# Side-chain swaps in a minibinder against peptidyl-Lys metalloendopeptidase

The target is peptidyl-Lys metalloendopeptidase from Pleurotus ostreatus.

Target sequence: ATFVGCSATRQTQLNAAASQAQTYAANALSYLNSHTSSTTRYTTWFGTFVTSRYNTVLSHFSSISSNTFSSYTFDCTCSDSGTYAFVNPSNFGYVTLCGAFWNAPVAGTDSRGGTLIHESSHFTRNGGTDDHVYGQAGAQSLARSNPAQAIDNADSHEYFAENNPALA

Starting minibinder sequence: MTKEEKFNELLQEFQKAMKKAYRRALNIGEGSADMRVHRPVGGSTFEELVASLEKQYEEAVKGKKPTEEEKAFMEERIRKMKELL

The two are predicted to dock like this:
Amino acid sequence: ATFVGCSATRQTQLNAAASQAQTYAANALSYLNSHTSSTTRYTTWFGTFVTSRYNTVLSHFSSISSNTFSSYTFDCTCSDSGTYAFVNPSNFGYVTLCGAFWNAPVAGTDSRGGTLIHESSHFTRNGGTDDHVYGQAGAQSLARSNPAQAIDNADSHEYFAENNPALA
Amino acid sequence: MTKEEKFNELLQEFQKAMKKAYRRALNIGEGSADMRVHRPVGGSTFEELVASLEKQYEEAVKGKKPTEEEKAFMEERIRKMKELL
């Protein structure tokens, strides 16, 4: 990876997060390829299974899983404690980490690996998702009430990839 | 409109205002409406979610991110979301 203003400790943490994100992306794509009808995991995060929406989510994770996260540029110059990260969707592979990122676990829920999945989904080549809602409860509510937005929601992709707690 | 649909509407209105405030504070010089700012919001239940939003709101106000109009807007949405719990 390329690092901008990252301490040695943060570079180590980011390398681990990138590795975890790569695993999350591969497993999410594998799951979608092997489950081509409605599942609890899919509907929890993306809502009622409809072929066109499933194909959109599949295309997102196919693109994300083809990324090499260890080749991203990580910018550590943001210290805002109320932000995990931010990206410009048009500037592929460039992620600015902020203060909240360093308090997150490498894996689990709202994880460092999950954050990189979230940010990756924003890049236009990976689907250009927006932030309609944040948080697991909000994302699940979005999936039930507005599946069209759920498949366009970055946190929904993160939570699907993290799959924590695990769903079938 | 169901209770859940109303909650989701209030949630999205709150988050949109907060997104605008954070984008302005973090990278206003870029001027891009396209910047995506990933904020920590926890909670596996609606109660936990609302508590997380309140904490995020207080932190944003302490950091002087929202305008007075945005504060009033966000406070009203929190109040209404709590009424739906």

Every structure and binding outcome described here is a computed prediction, not a measurement.

Round 1. With L11->Y/H38->R, the modeled complex is greatly destabilized relative to the starting design, which is the current lead. On the binder's strand, H38 pairs with the backbone of target Y84 and A85 and hydrogen-bonds to H118 and E119. Arginine trades these bonds for salt bridges to target D110, D155 and E158, and the pose shifts. Binder Y11 still touches target V133, so losing the histidine is the likelier cause.

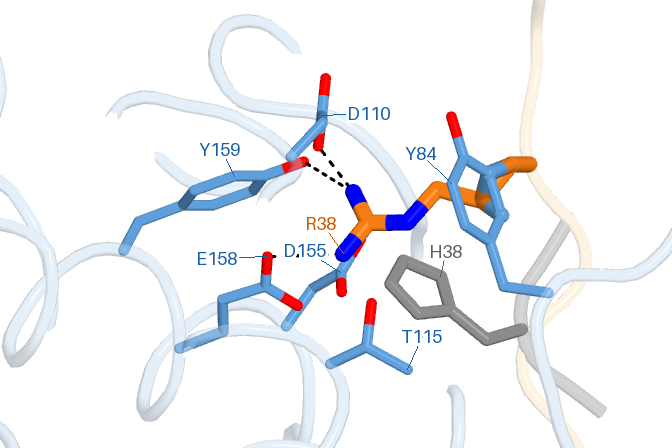
H38->R near target D110, D155 and E158, with the old binder laid onto the new pose, the old side chain gray, the new one orange and target residues blue. Only one of the repeated predictions is pictured each time, with dashes for its possible hydrogen bonds; some don't hold up in repeat predictions, and the text doesn't count them.

Round 2. Swapped into the current lead, E4->V/N8->S impairs predicted binding. In the binder's first helix, E4 forms a salt bridge with target R144 and a hydrogen bond with S141, neither of which a valine side chain can supply. Binder S8 gains a hydrogen bond to target S145, but the pose shifts and binder L26 and M35 lose contact with target F86.

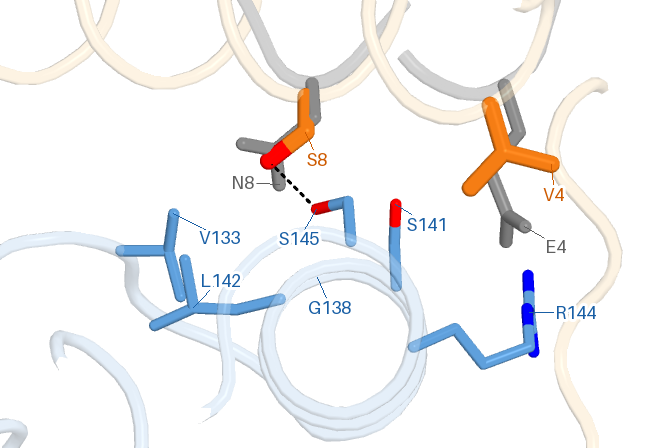
E4->V/N8->S beside target S141, R144 and S145.

Round 3. The Q15->W/T45->I variant is predicted to associate far less readily than the current lead. Binder Q15, in the first helix, rests against target V133 and Y134, while binder loop residue T45 only grazes target A137. Tryptophan may be too bulky here, but the variant cannot be placed reliably, so no new contacts can confirm that.

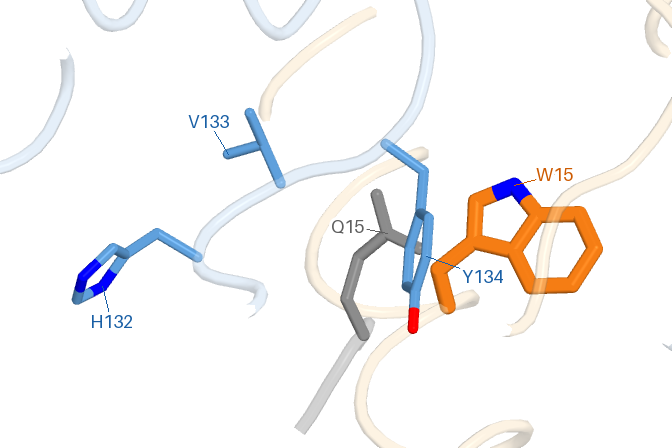
Q15->W beside target H132, V133 and Y134.

Round 4. For N8->D/S44->T/K65->Y, computed affinity declines sharply. Binder D8 engages target S141 and R144 while binder E4 loses both, suggesting that the two acids compete for one site. Binder Y65 replaces a salt bridge to target D80 with a hydrogen bond, and binder T44 stays peripheral. The cost cannot be assigned to one swap.

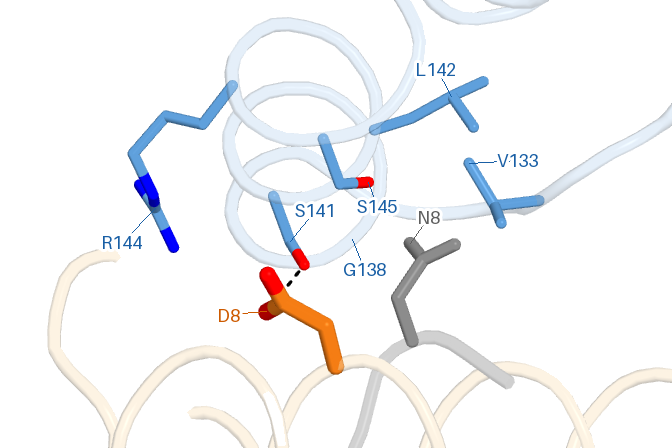
N8->D beside target S141, R144 and S145.

Round 5. When Q12->Y/R36->Y/L49->M is modeled, the complex is strongly destabilized. Binder Q12 lies against target H132 and V133 and hydrogen-bonds to Q149, whereas tyrosine finds no lasting partner. On the binder's strand, Y36 keeps the backbone pairing with target V87 but forfeits the salt bridge to D130. Binder M49 still touches target A137, so suspicion falls on the tyrosines.

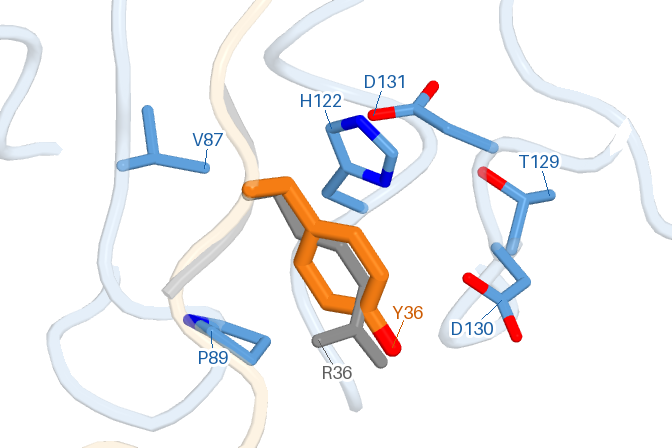
R36->Y among target V87, P89, H122 and D130.

Round 6. Introducing Q15->F/V41->G/G43->L weakens predicted binding. Binder F15 preserves the packing against target V133 and Y134. In the binder's loop after the strand, however, G41 has no side chain to cover target Y134 and G135, and L43 touches target Q140 instead of pairing with the A137 backbone. The pose shifts, perhaps because this loop has lost its fit.

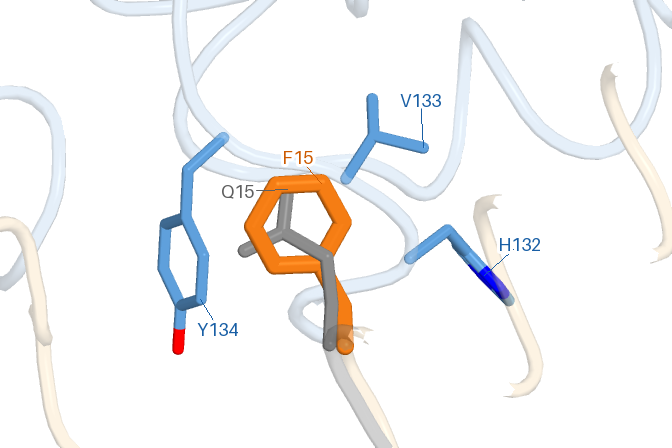
Q15->F beside target H132, V133 and Y134.

Round 7. The E4->D/H38->L variant is expected to bind much less readily than the current lead. Binder D4 retains the salt bridge to target R144. Binder L38 touches only target Y134, its nonpolar side chain unable to hydrogen-bond to H118 or E119, and the pose shifts. Together with round 1, this points to the histidine as an anchor, though neither round changes it alone.

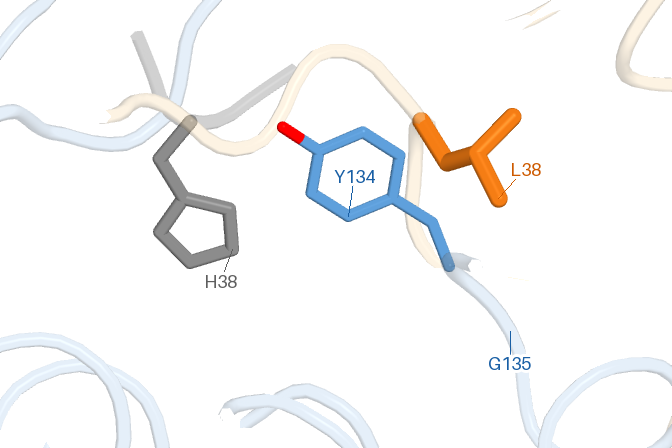
H38->L near target Y134 and G135, with the old binder laid onto the new pose.

Round 8. For P40->K/V41->M, predicted affinity falls steeply. Binder P40 sits just past the strand, against target G82, T83, Y84 and A100. Lysine instead reaches target D110, D155 and E158 and pairs with Y84 and A85, the backbone partners of binder H38 in the current lead. Binder M41 still touches target Y134, but the pose is different. The acidic cluster plausibly pulls the strand out of register.

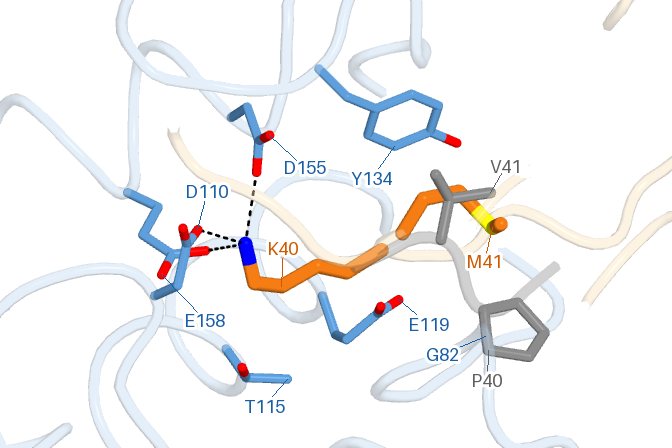
P40->K/V41->M near target D110, Y134, D155 and E158, with the old binder laid onto the new pose.

Round 9. When M35->Q/R36->E is modeled, the complex is essentially unaffected, and the swaps are not kept. Binder Q35, just before the strand, holds target V87 and N88 but loses F86. Binder E36 puts a negative charge near target D130 and D131 while retaining the backbone pairing with V87. That tolerance suggests the arginine's salt bridge is dispensable.

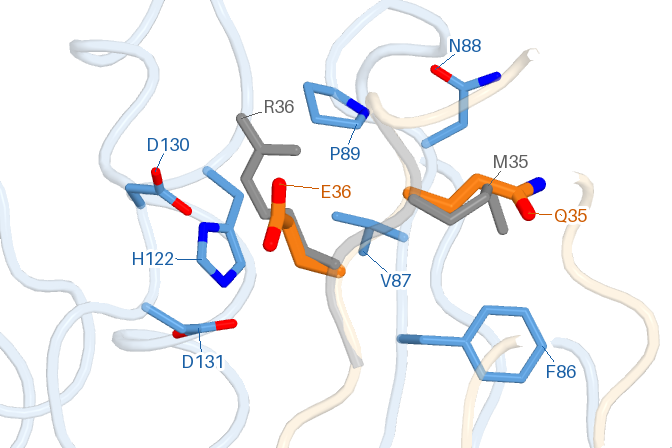
M35->Q/R36->E among target F86, V87, N88, D130 and D131.

Round 10. Swapped into the current lead, E4->A/R36->M/E59->H severely impairs computed binding. Binder A4 loses the bonds to target S141 and R144, and binder M36 loses the salt bridge to target D130. H59, in the binder's second helix, gains hydrogen bonds to target D80 and S81 as the pose shifts. Given rounds 2 and 9, losing binder E4 is a plausible contributor.

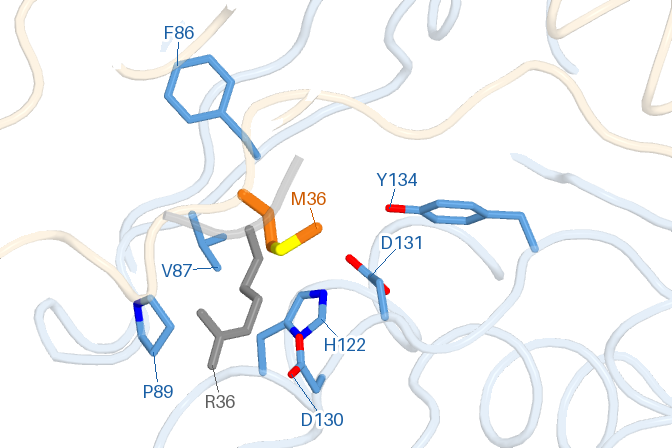
R36->M among target F86, V87, H122 and D131.

Round 11. The Q15->R/R36->E variant is predicted to associate far less readily than the current lead. No dependable pose emerges to show what becomes of binder Q15's contacts with target V133 and Y134. Since binder E36 is tolerated in round 9, albeit with another partner swap, the new arginine is the stronger suspect.

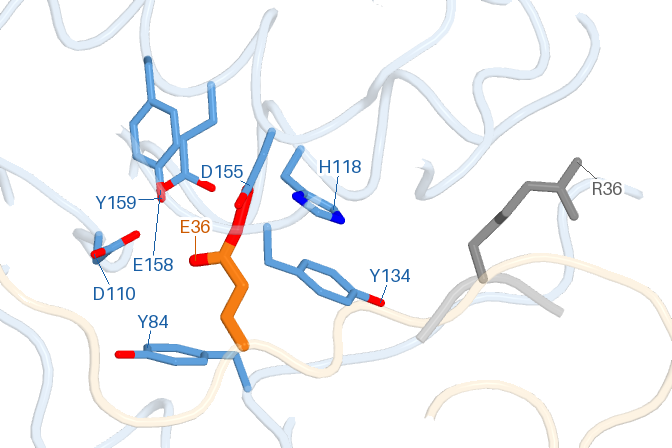
R36->E near target Y84, H118 and Y134, with the old binder laid onto the new pose.

Round 12. For N27->Y/K65->R, computed affinity declines. Both positions lie in binder loops: 27 has no stable target contact before or after, and 65 keeps its salt bridge to target D80. Elsewhere, binder L26 loses target F86, but the swapped residues' own contacts do not explain the result.

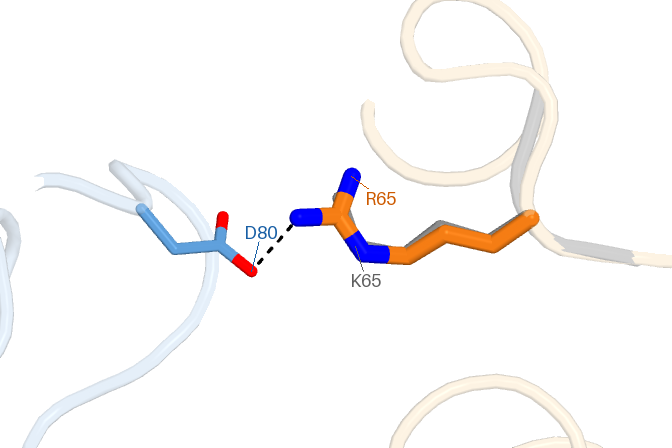
K65->R beside target D80.

Round 13. When Q15->K/R39->L is modeled, the complex is stabilized, and this variant becomes the current lead. Binder K15 hydrogen-bonds to the backbone of target D131 and lies along H132 and Y134. On the binder's strand, L39 meets target Y134 as arginine did, suggesting that a nonpolar surface suffices against this ring. Binder K19 also moves its salt bridge from target D130 to D131. Either swap could account for the gain.

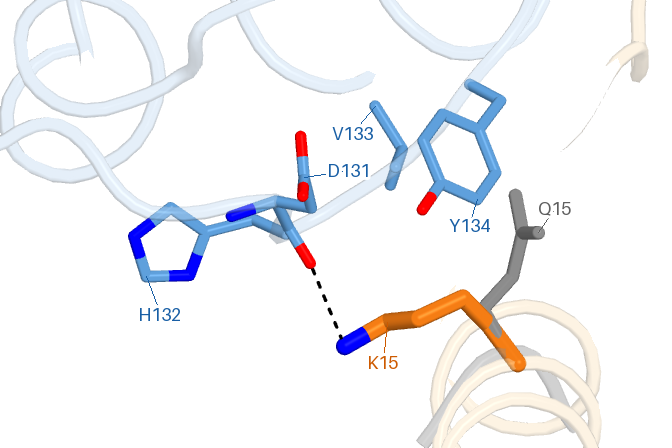
Q15->K beside target D131, H132, V133 and Y134.

Round 14. Introducing K19->E/M35->F leaves predicted binding about the same, so the current lead stays. In the binder's first helix, E19 exchanges the salt bridge to target D131 for a hydrogen bond to Y134, leaving two acids close together. Binder F35 covers target F86, V87 and N88 just as methionine does. Gains and losses may cancel.

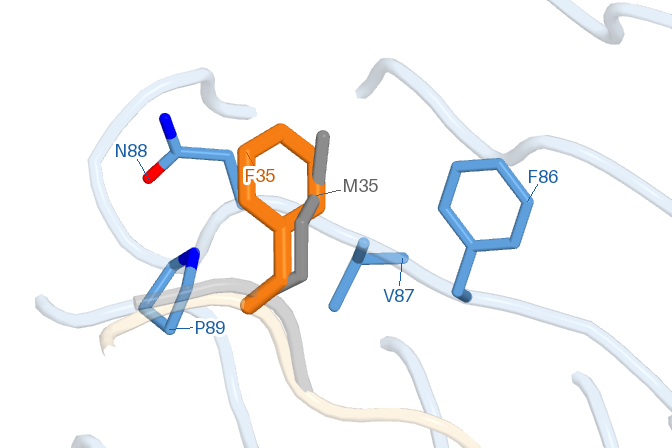
M35->F beside target F86, V87, N88 and P89.

Round 15. The K19->E/I28->L variant is expected to bind slightly more readily and becomes the current lead. Binder E19 again hydrogen-bonds to target Y134 despite nearby D131. In a binder loop, L28 reaches target F86, where isoleucine made no lasting contact. Comparison with round 14 suggests that this added hydrophobic packing helps, although the leucine is not tested alone.

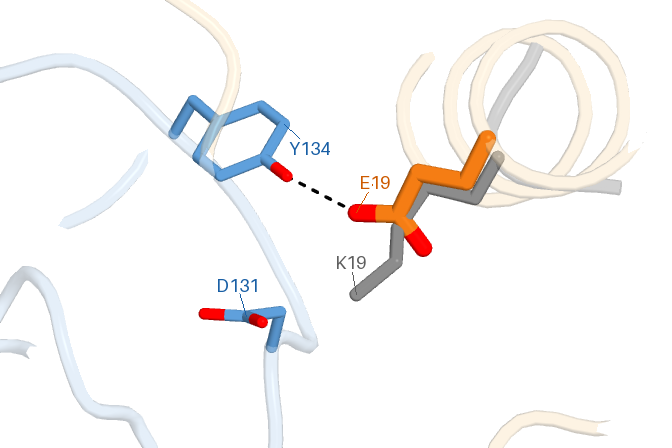
K19->E beside target D131 and Y134.

Round 16. For K15->Q/M35->F/P40->A, predicted affinity improves slightly, and all three swaps enter the current lead. The restored binder Q15, whose amide can both donate and accept hydrogen bonds, now engages the backbone of target D131, H132 and Y134. Binder A40 has the backbone NH that proline lacks and pairs with target G82, while binder F35 keeps methionine's partners. The added hydrogen bonds may explain the small gain.

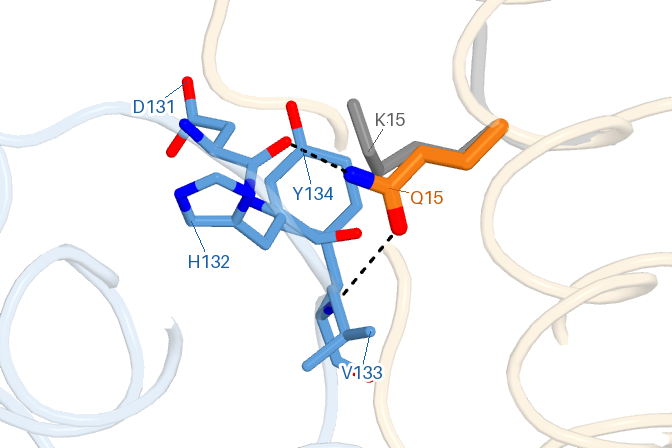
K15->Q beside target D131, H132, V133 and Y134.

Round 17. With Q15->Y/R36->Y, the modeled complex is greatly destabilized. Binder Y15 still touches target Y134 but loses all of glutamine's hydrogen bonds to the target backbone. Binder Y36 stays paired with target V87 without the salt bridge to D130. That bridge seems dispensable in round 9, so the lost bonds at 15 or ring bulk at either position are likelier causes.

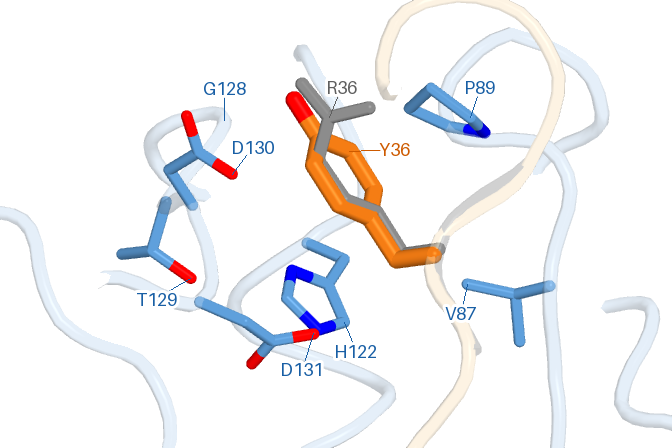
R36->Y among target V87, P89, H122 and D130.

Round 18. Swapped into the current lead, L28->G/Q56->R does not appreciably alter computed binding and is not kept. Binder G28 gives up target F86. R56, in the binder's second helix, still touches target G82 but loses glutamine's hydrogen bond to it. Both lost contacts appear minor, which tempers the case for leucine in round 15.

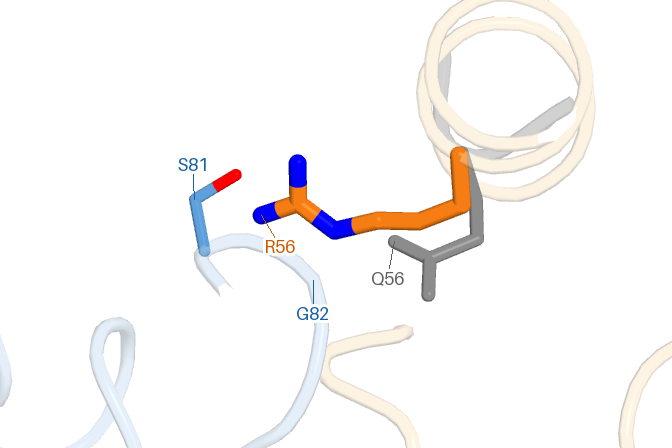
Q56->R beside target S81 and G82.

Round 19. The N8->D/F35->Y variant is predicted to associate far less readily than the current lead. Before the swaps, binder N8 hydrogen-bonds to target S141 and S145, and binder F35 covers target F86, V87 and N88. Afterward, the placement is too uncertain to interpret. The aspartate is shared with round 4, which makes it a suspect without clearing the tyrosine.

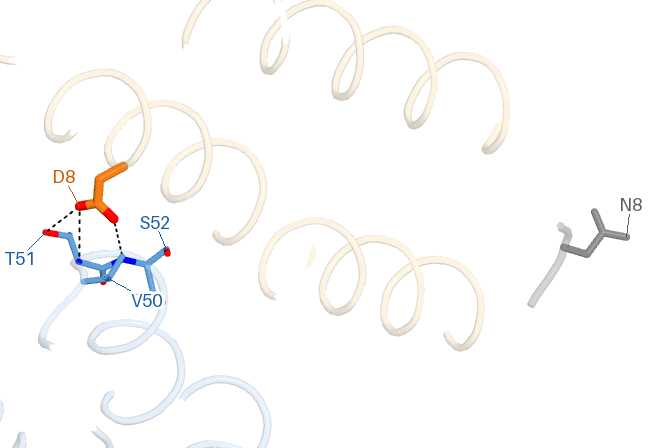
N8->D near target V50, T51 and S52, with the old binder laid onto the new pose.

The best design overall comes from round 16. It carries K19->E/I28->L/M35->F/R39->L/P40->A and is predicted to bind far better than the starting design, with a confidently modeled interface.

Final minibinder sequence: MTKEEKFNELLQEFQKAMEKAYRRALNLGEGSADFRVHLAVGGSTFEELVASLEKQYEEAVKGKKPTEEEKAFMEERIRKMKELL

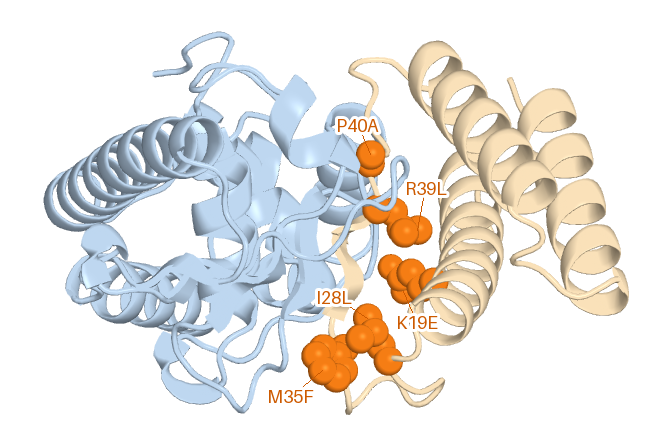
The whole final complex, with the target pale blue, the binder pale orange and side chains that differ from the start as orange spheres.

The predictions favor a binder whose strand pairs with the backbone of target Y84, A85 and V87, with histidine at binder position 38 reaching target H118 and E119. Around that anchor, they favor nonpolar binder side chains at 26 and 37 against target F86, and at 39 and 41 against target Y134. Alanine at binder position 40 and glycine at 43 suit the backbone bonds to target G82 and A137. Binder positions 28, 35 and 56 look more forgiving, and 36 can tolerate a charge reversal.

Along the binder's first helix, the models prefer glutamate at 4 for target R144, neutral amides at 8 and 12, and glutamine or lysine at 15 to hydrogen-bond with the target backbone around D131. Because every round combines swaps, the warnings are inferences too. On the binder, avoid replacing H38, removing the charge at 4, or placing aspartate at 8, an aromatic ring or arginine at 15, or tyrosine at 36. Also avoid positive side chains at 38 or 40: they reach target D110, D155 and E158, but those salt bridges come with an altered pose and much weaker predicted binding.